User: The target is DNA helicase II from an unclassified Thioalkalivibrio, and the binder is an 88-residue minibinder.

Target sequence: MSPVGGIQPYLVDYAWGREHEYRAFMVRKMVNGDFHQKCFWIQDHGERGAWIAACKHLAVIEGIDPEPLIDRYPGEAIWEKARALRRHNRGERVPKDGLEGTPYEDYC

Starting binder: GVNMKVIKEAKRKLFKAGYGMVNFFLWKGKAYVVGVMPLDKEGNVLLEVFEIKNGKLRLLARRIIKSDSPREIQDESDRFFKEWKKKQ

Predicted structure:
């Protein structure tokens, strides 16, 4: 679940456990028949830096000012929801509270 | 056309099957996905190109790479799809 349409939390966690969890903010948007998908990895940018980079990328694609998007930084709580959504997408049981506020299939 | 319901269903099928990463592409009005399946703890991963049609995944190509970098794996996924397209 993301406060900015077109940017979503993205997790890669192989079945090897949490030590292989990689987090990114992913820009995913259809613009003029073109599909845009690009990840800004936290290990490359830091958490705030990845958000800023993703917002700037989306802003270029849409021709808008990135500053209002950057101001909507979701914070670290978004990752608990992203993990819950990913487990749900694997068919695991997740309490409904864990998915609250996520349009969970729209962003994962 | 391609709709998001079909994409969401493909994503769930792949994640339930153990894929750790999925990358979607649109080409000539058709939807494709490259699924990434970890094979072992040594960093061997399987990349598979699928066409998404009528909610079904049709395997078109596969490749094994070795990487523990999600950025490198995503770049290779993009490259793999581009290479597949050139052979069509």
């Amino acid at each position: 679940m993301s406060p900015v349409g077109g940017i979503q939390p993205y997790l890669v966690d192989y079945a090897w456990g949490r030590e292989h969890e990689y987090r990114a903010f992913m820009v995913r948007k259809m613009v003029n028949g073109d599909f845009h998908q690009k990840c800004f990895w936290i290990q490359d940018h830091g958490e705030r830096g990845a958000w800023i980079a993703a917002c700037k990328h989306l802003a270029v694609i849409e021709g808008i000012d990135p500053e209002p998007l950057i101001d909507r930084y979701p914070g670290e709580a978004i990752w608990e929801k992203a993990r819950a959504l990913r487990r749900h997408n694997r068919g695991e049981r997740v309490p409904k509270d864990g998915l609250e506020g996520t349009p969970y299939e729209d962003y994962c | 056309g391609v709709n998001m319901k079909v994409i969401k269903e493909a994503k769930r099928k792949l994640f339930k099957a153990g894929y750790g990463m999925v990358n979607f592409f649109l080409w000539k009005g058709k939807a494709y996905v490259v699924g990434v399946m970890p094979l072992d703890k040594e960093g061997n991963v399987l990349l598979e190109v699928f066409e998404i049609k009528n909610g079904k995944l049709r395997l078109l190509a596969r490749r094994i790479i070795k990487s523990d970098s999600p950025r490198e794996i995503q770049d290779e996924s993009d490259r793999f799809f581009k290479e597949w397209k050139k052979k069509q």

What does the site look like?

Advisor: It spans strands bearing the target's Tyr10, Phe35 and Trp41, a loop with its Trp16, and a helical patch around its Arg86 and Arg90. The binder meets this surface mainly through its first strand and two helices. All structures and effects on binding here are computed predictions, not measurements.

Each round modifies the current lead, meaning the best design so far. Residues belong to the binder unless I assign them to the target.

User: The first round combines D40F, in a loop, with P70I, in the second helix. What happens?

Advisor: The pair scores far below the starting design. Asp40 has no stable partner at the start, while Pro70 rests against the target's Tyr22 and Trp41. The variant cannot be placed reliably on the target. Losing the proline's fit may matter, but the two effects cannot be separated.

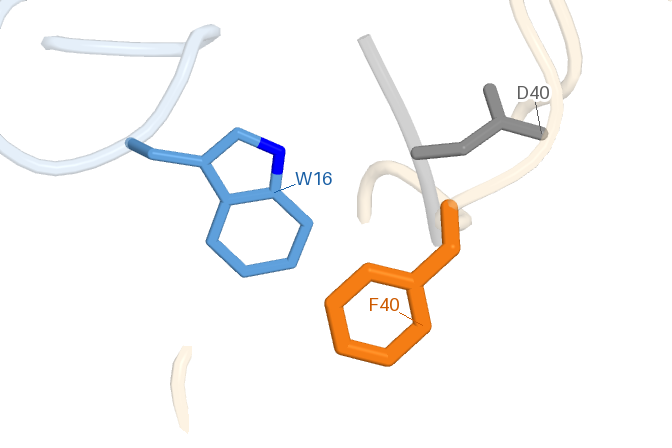
D40F near target Trp16, with the old side chain gray, the new one orange and target residues blue. Throughout, dashed lines are the polar contacts of just the one model drawn; the text follows the consensus of the predictions, so the two can differ.

User: What about N23M, in the first strand?

Advisor: It scores about level with the start and is not kept. Asn23 grazes the target's Tyr10 and Gln37, and methionine only brushes that glutamine. One marginal contact seems to replace another.

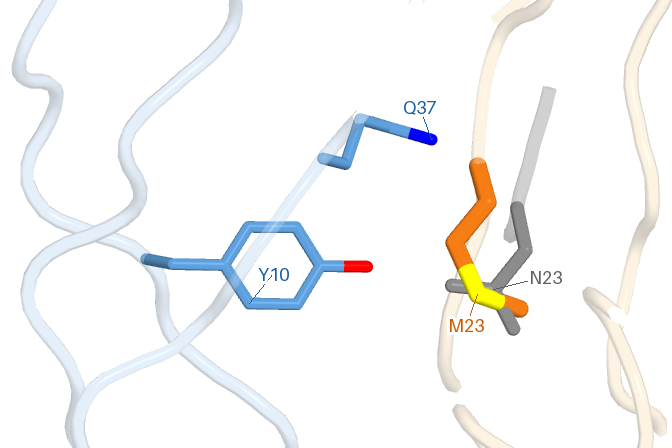
N23M beside target Tyr10 and Gln37.

User: And K16H, in the first helix?

Advisor: The calculation strongly disfavors it. Lys16 lies against the target's Arg90 and Gly91, whereas the histidine variant has no dependable pose. A shorter, stiffer side chain may be unable to follow that surface as lysine does.

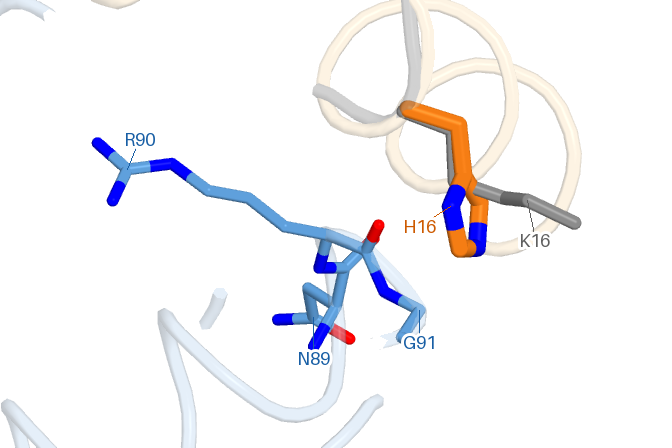
K16H, overlaid on the earlier pose, with target Asn89, Arg90 and Gly91.

User: How do V22A, in the first strand, and Q74E, in the second helix, fare together?

Advisor: They come out ahead in the prediction, and the variant becomes the current lead. Val22's backbone hydrogen bond to target Tyr10 gives way to a faint contact. Glu74 keeps glutamine's packing against target Cys39 and adds hydrogen bonds to that residue's backbone and to target Trp41. Elsewhere, Val45 meets target Trp16. The new bonds are a plausible cause, though this round isolates neither substitution.

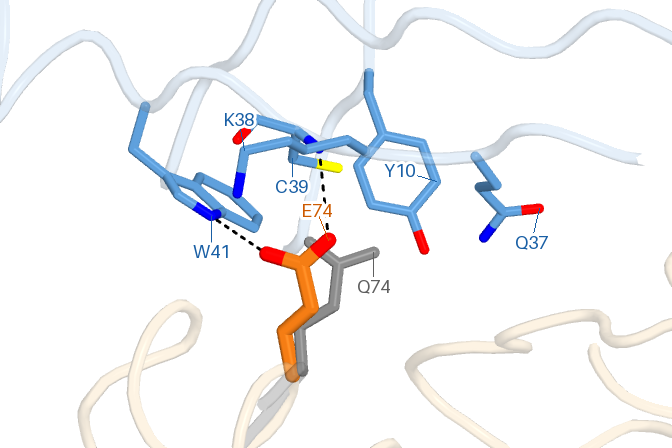
Q74E among target Tyr10, Gln37, Cys39 and Trp41.

User: What does R71D do in the second helix?

Advisor: It underperforms the current lead in silico. Arg71 leans on target Trp41 and forms a salt bridge with target Asp44. Aspartate still touches both, but puts two negative charges close together, and the binder shifts. Repulsion is the likely cost.

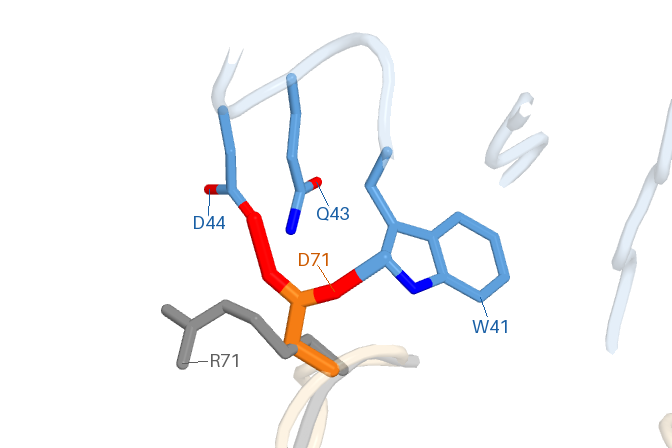
R71D facing target Trp41, Gln43 and Asp44.

User: How does the loop substitution D68E compare?

Advisor: The prediction is essentially unchanged, so Asp68 stays. Glutamate gives up a salt bridge to target Arg18 but preserves the backbone hydrogen bond to target Tyr22, while Pro70 gains contact with target Gln43. That salt bridge appears dispensable.

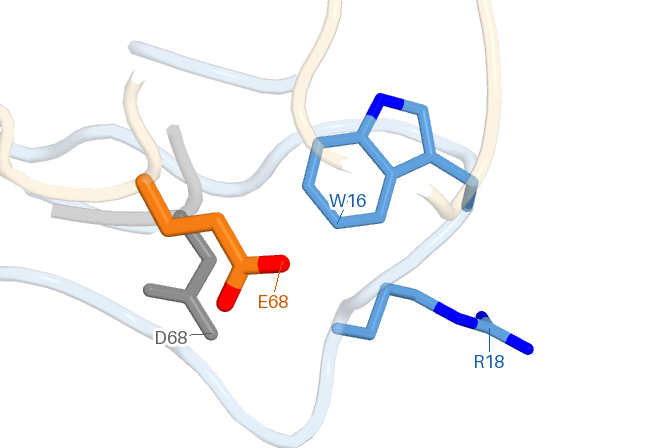
D68E near target Trp16 and Arg18.

User: Back at position 71, what about R71T?

Advisor: It scores on a par with the current lead, which keeps arginine. Threonine trades the packing and salt bridge for a hydrogen bond to target Asp44. This suggests that a neutral polar partner can serve that carboxylate about as well as a positive one.

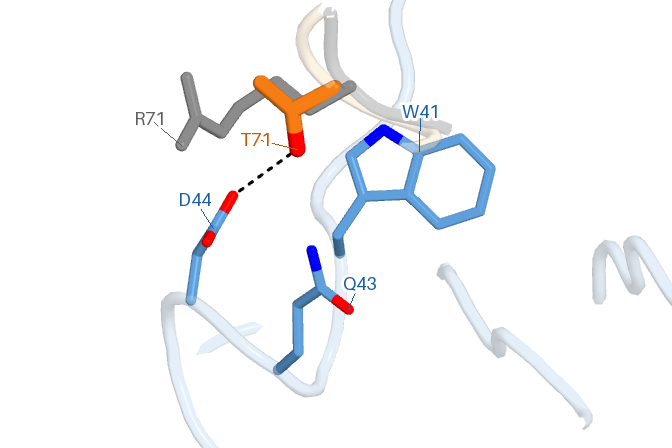
R71T with target Trp41, Gln43 and Asp44.

User: And D40E?

Advisor: It comes out behind in the prediction. In the current lead, Asp40 has a backbone hydrogen bond with target Trp16. Glutamate holds no lasting contact, and packing against the target's Tyr14 and Arg18 disappears elsewhere. Since the charge is the same, the extra length may unsettle the loop.

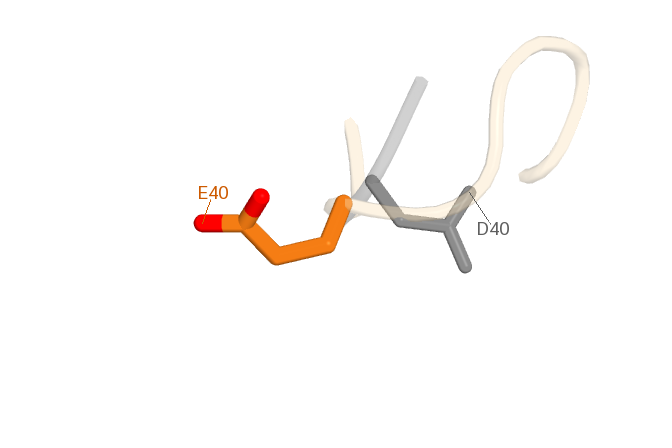
D40E, with no target residue near enough to draw.

User: What happens with V2L, near the amino terminus?

Advisor: It outperforms the current lead in silico and is carried forward. Val2 only skims target Met30, while leucine settles against target Phe35, probably because its longer hydrophobic side chain reaches the ring. Ile7 also gains contact with target Arg28, although Leu26 loses its contact with target Phe35.

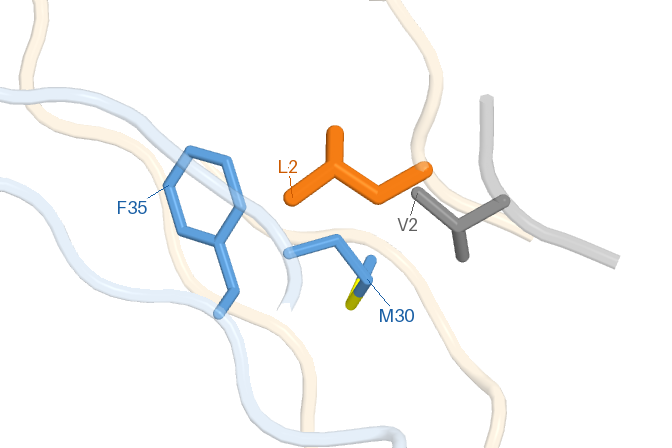
V2L beside target Met30 and Phe35.

User: How does R71Y fare?

Advisor: It scores far below the current lead. Arginine's contacts with the target's Trp41 and Asp44 give way to an uncertain placement of the binder. Since threonine is tolerated, lost charge alone is an unlikely explanation, and the rigid ring may be too bulky here.

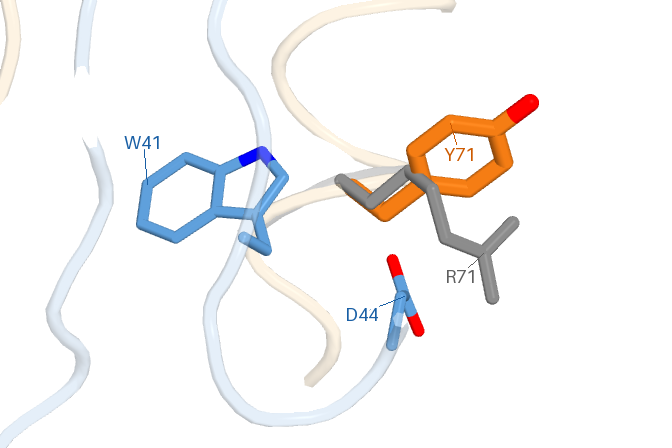
R71Y, overlaid on the earlier pose, with target Trp41 and Asp44.

User: What about D40V together with E74Q?

Advisor: This pair is heavily disfavored by the calculation. Position 40 loses a faint contact with target Trp16. Restoring Gln74 removes the hydrogen bonds to the target's Cys39 and Trp41, leaving only glancing contacts. That fits a useful role for Glu74, but valine may share the blame.

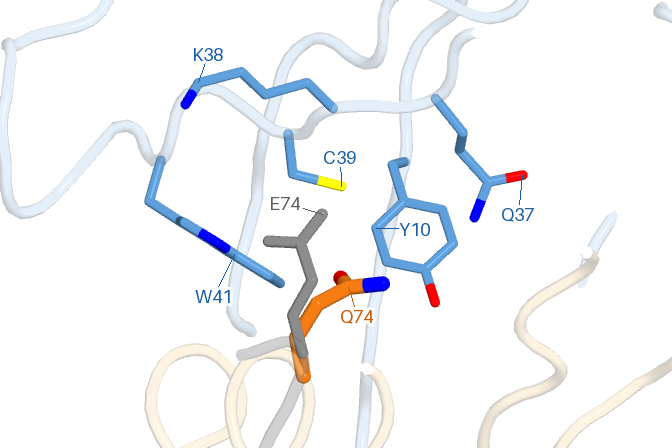
E74Q among target Tyr10, Gln37, Cys39 and Trp41.

User: And the charge reversal K41E, in a loop?

Advisor: It underperforms in silico. Lys41 brushes the target's Trp16 and Gly17, and glutamate actually lies more fully against the tryptophan. The contacts do not explain this result.

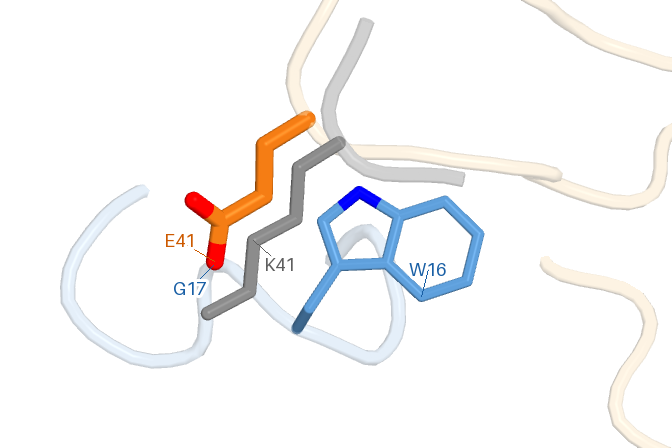
K41E near target Trp16 and Gly17.

User: What does M21G do in the first strand?

Advisor: It comes out far behind in the prediction. Met21 nestles against the target's Val12 and Trp41, whereas glycine hardly reaches the target. Gly20 also loses its backbone hydrogen bond to target Arg86, and Glu74 exchanges its bond to target Cys39 for one to target Tyr10. Removing the side chain probably both empties a hydrophobic patch and loosens the strand.

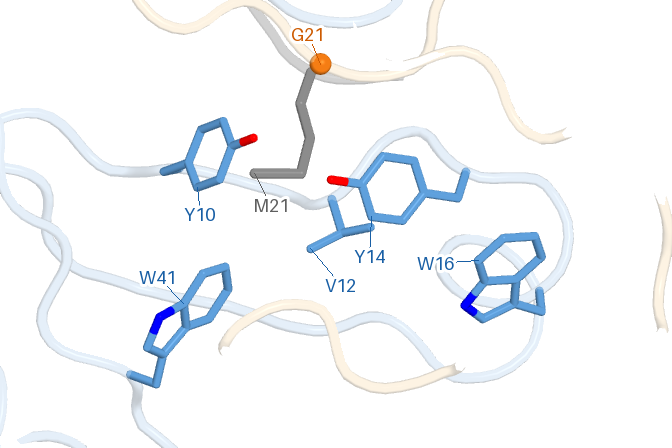
M21G with target Tyr10, Val12, Tyr14 and Trp41.

User: How about N23F?

Advisor: The calculation favors it, making this the current lead. Phenylalanine lies against target Gln37, which asparagine only grazes. Backbone hydrogen bonds also appear on either side, from Ala22 to target Tyr10 and from Phe24 to target Gln37. Methionine brings no gain here, so the flat ring, more than hydrophobicity alone, may help seat the strand.

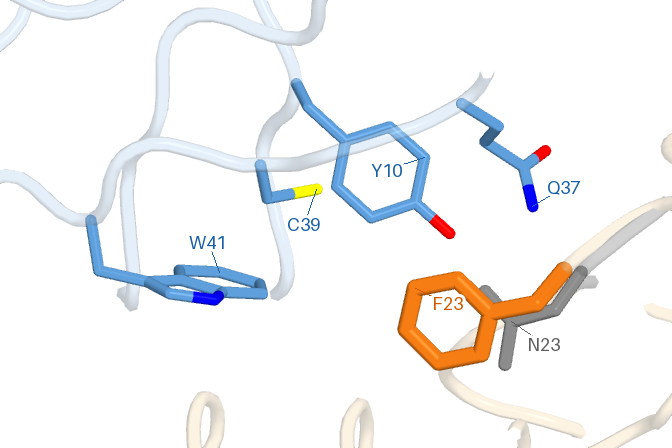
N23F among target Tyr10, Gln37, Cys39 and Trp41.

User: What follows from I73T with E74R, both in the second helix?

Advisor: They underperform by a wide margin in silico. In the current lead, Ile73 touches target Trp16 and Glu74 bonds to the target's Cys39 and Trp41. No trustworthy arrangement emerges for the variant. Reduced hydrophobic surface, a bulkier side chain of opposite charge, or both could be responsible.

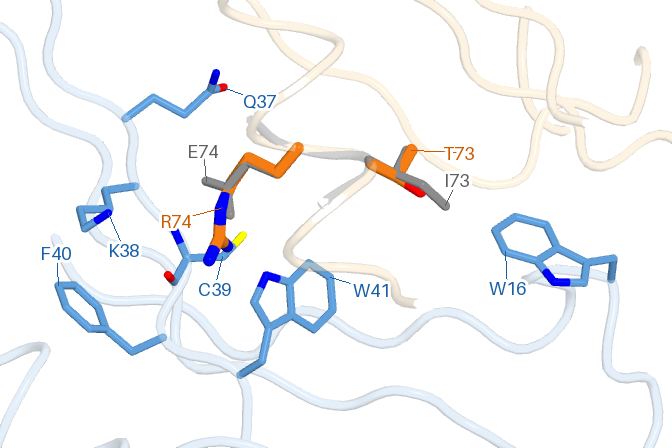
I73T and E74R, overlaid on the earlier pose, with target Trp16, Cys39 and Trp41.

User: And F15K with K16Q, in the first helix?

Advisor: The variant scores below the current lead. Phe15 and Lys16 together cover the target's Arg86, Asn89, Arg90 and Gly91, and neither replacement maintains a contact. Arg12 also loses its hydrogen bonds to target His88. Lysine may be a poor substitute for an aromatic ring beside arginines, though its effect is not isolated.

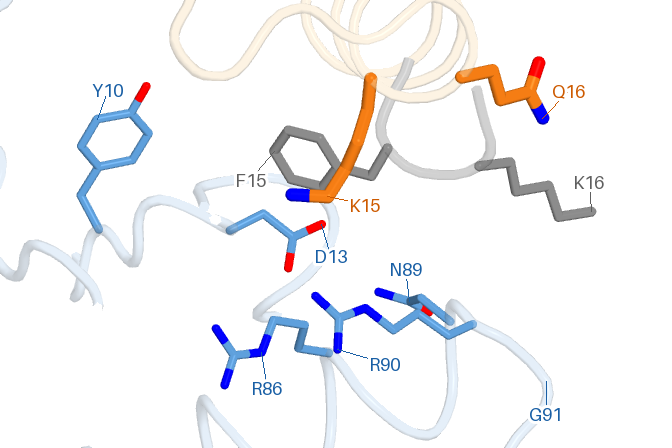
F15K and K16Q near target Arg86, Asn89, Arg90 and Gly91.

User: What if K16H is paired with E74L?

Advisor: The pair falls far behind in the prediction. With no reliable pose, there are no new contacts to compare. Histidine alone is already strongly disfavored in an earlier design, and leucine's side chain cannot reproduce Glu74's hydrogen bonds to the target's Cys39 and Trp41. Leucine's share of the loss is unknown.

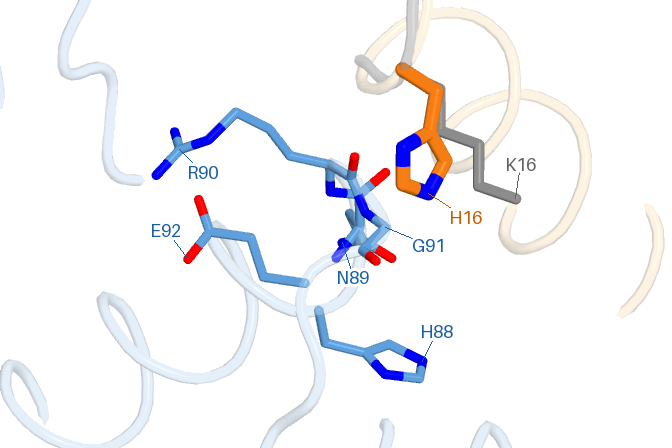
K16H, overlaid on the earlier pose, with target His88 through Glu92.

User: How does L2N compare?

Advisor: It is disfavored by the calculation. Leu2 rests on target Phe35, while asparagine finds no consistent partner. Together with the valine result, this suggests that the position needs both reach and hydrophobic character.

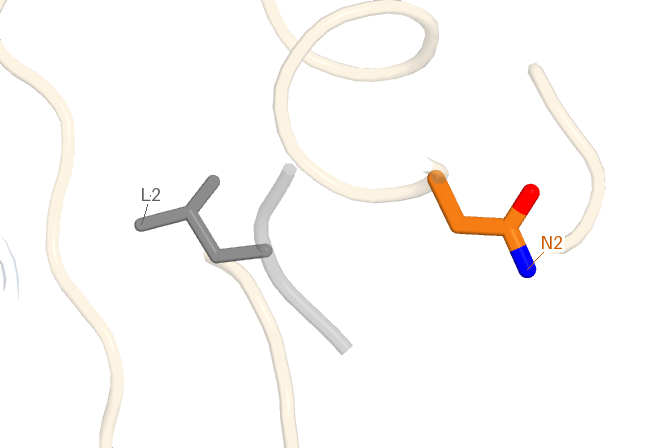
L2N, with the old binder overlaid on the new pose and no target residue near enough to draw.

User: And D68P?

Advisor: It scores below the current lead. Asp68's backbone hydrogen bond to target Tyr22 vanishes, as does Pro70's contact with target Gln43. Proline lacks an amide hydrogen and restricts the backbone, either of which could explain why it loses a bond that glutamate preserves.

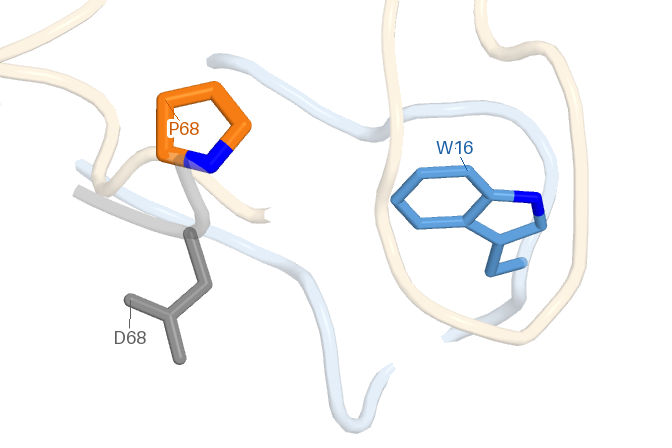
D68P near target Trp16.

User: Which design is best overall?

Advisor: The one carrying V2L, V22A, N23F and Q74E. It scores far above the start, and its interface is predicted with confidence.

Final sequence: GLNMKVIKEAKRKLFKAGYGMAFFFLWKGKAYVVGVMPLDKEGNVLLEVFEIKNGKLRLLARRIIKSDSPREIEDESDRFFKEWKKKQ

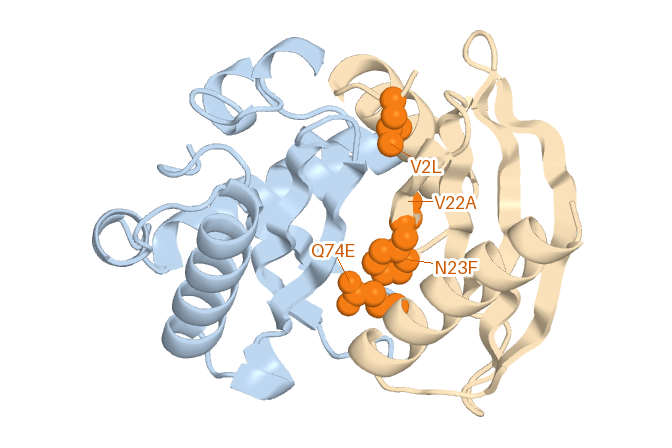
The final complex, with the target pale blue, the binder pale orange and side chains that differ from the start as orange spheres.

User: So what does this target want from a binder?

Advisor: The predictions favor a first strand held by backbone hydrogen bonds and substantial nonpolar side chains, with Met21 against target Val12 and aromatic Phe23 against target Gln37. Leu2 supplies hydrophobic reach toward target Phe35. In the first helix, Arg12, Phe15 and Lys16 bring hydrogen bonding, a ring and a long flexible chain to the patch around the target's His88 and Arg90.

In the second helix, they favor Pro70 beside target Tyr22, Ile73 against target Trp16, and Glu74 bonding to the target's Cys39 and Trp41, although that evidence comes from paired substitutions. Position 71 accepts arginine or threonine opposite target Asp44, and position 68 accepts either acidic residue, with its backbone bond intact.

The calculations argue against aspartate or tyrosine at 71, glycine at 21, histidine at 16, proline at 68, asparagine at 2, and glutamate at 40 or 41.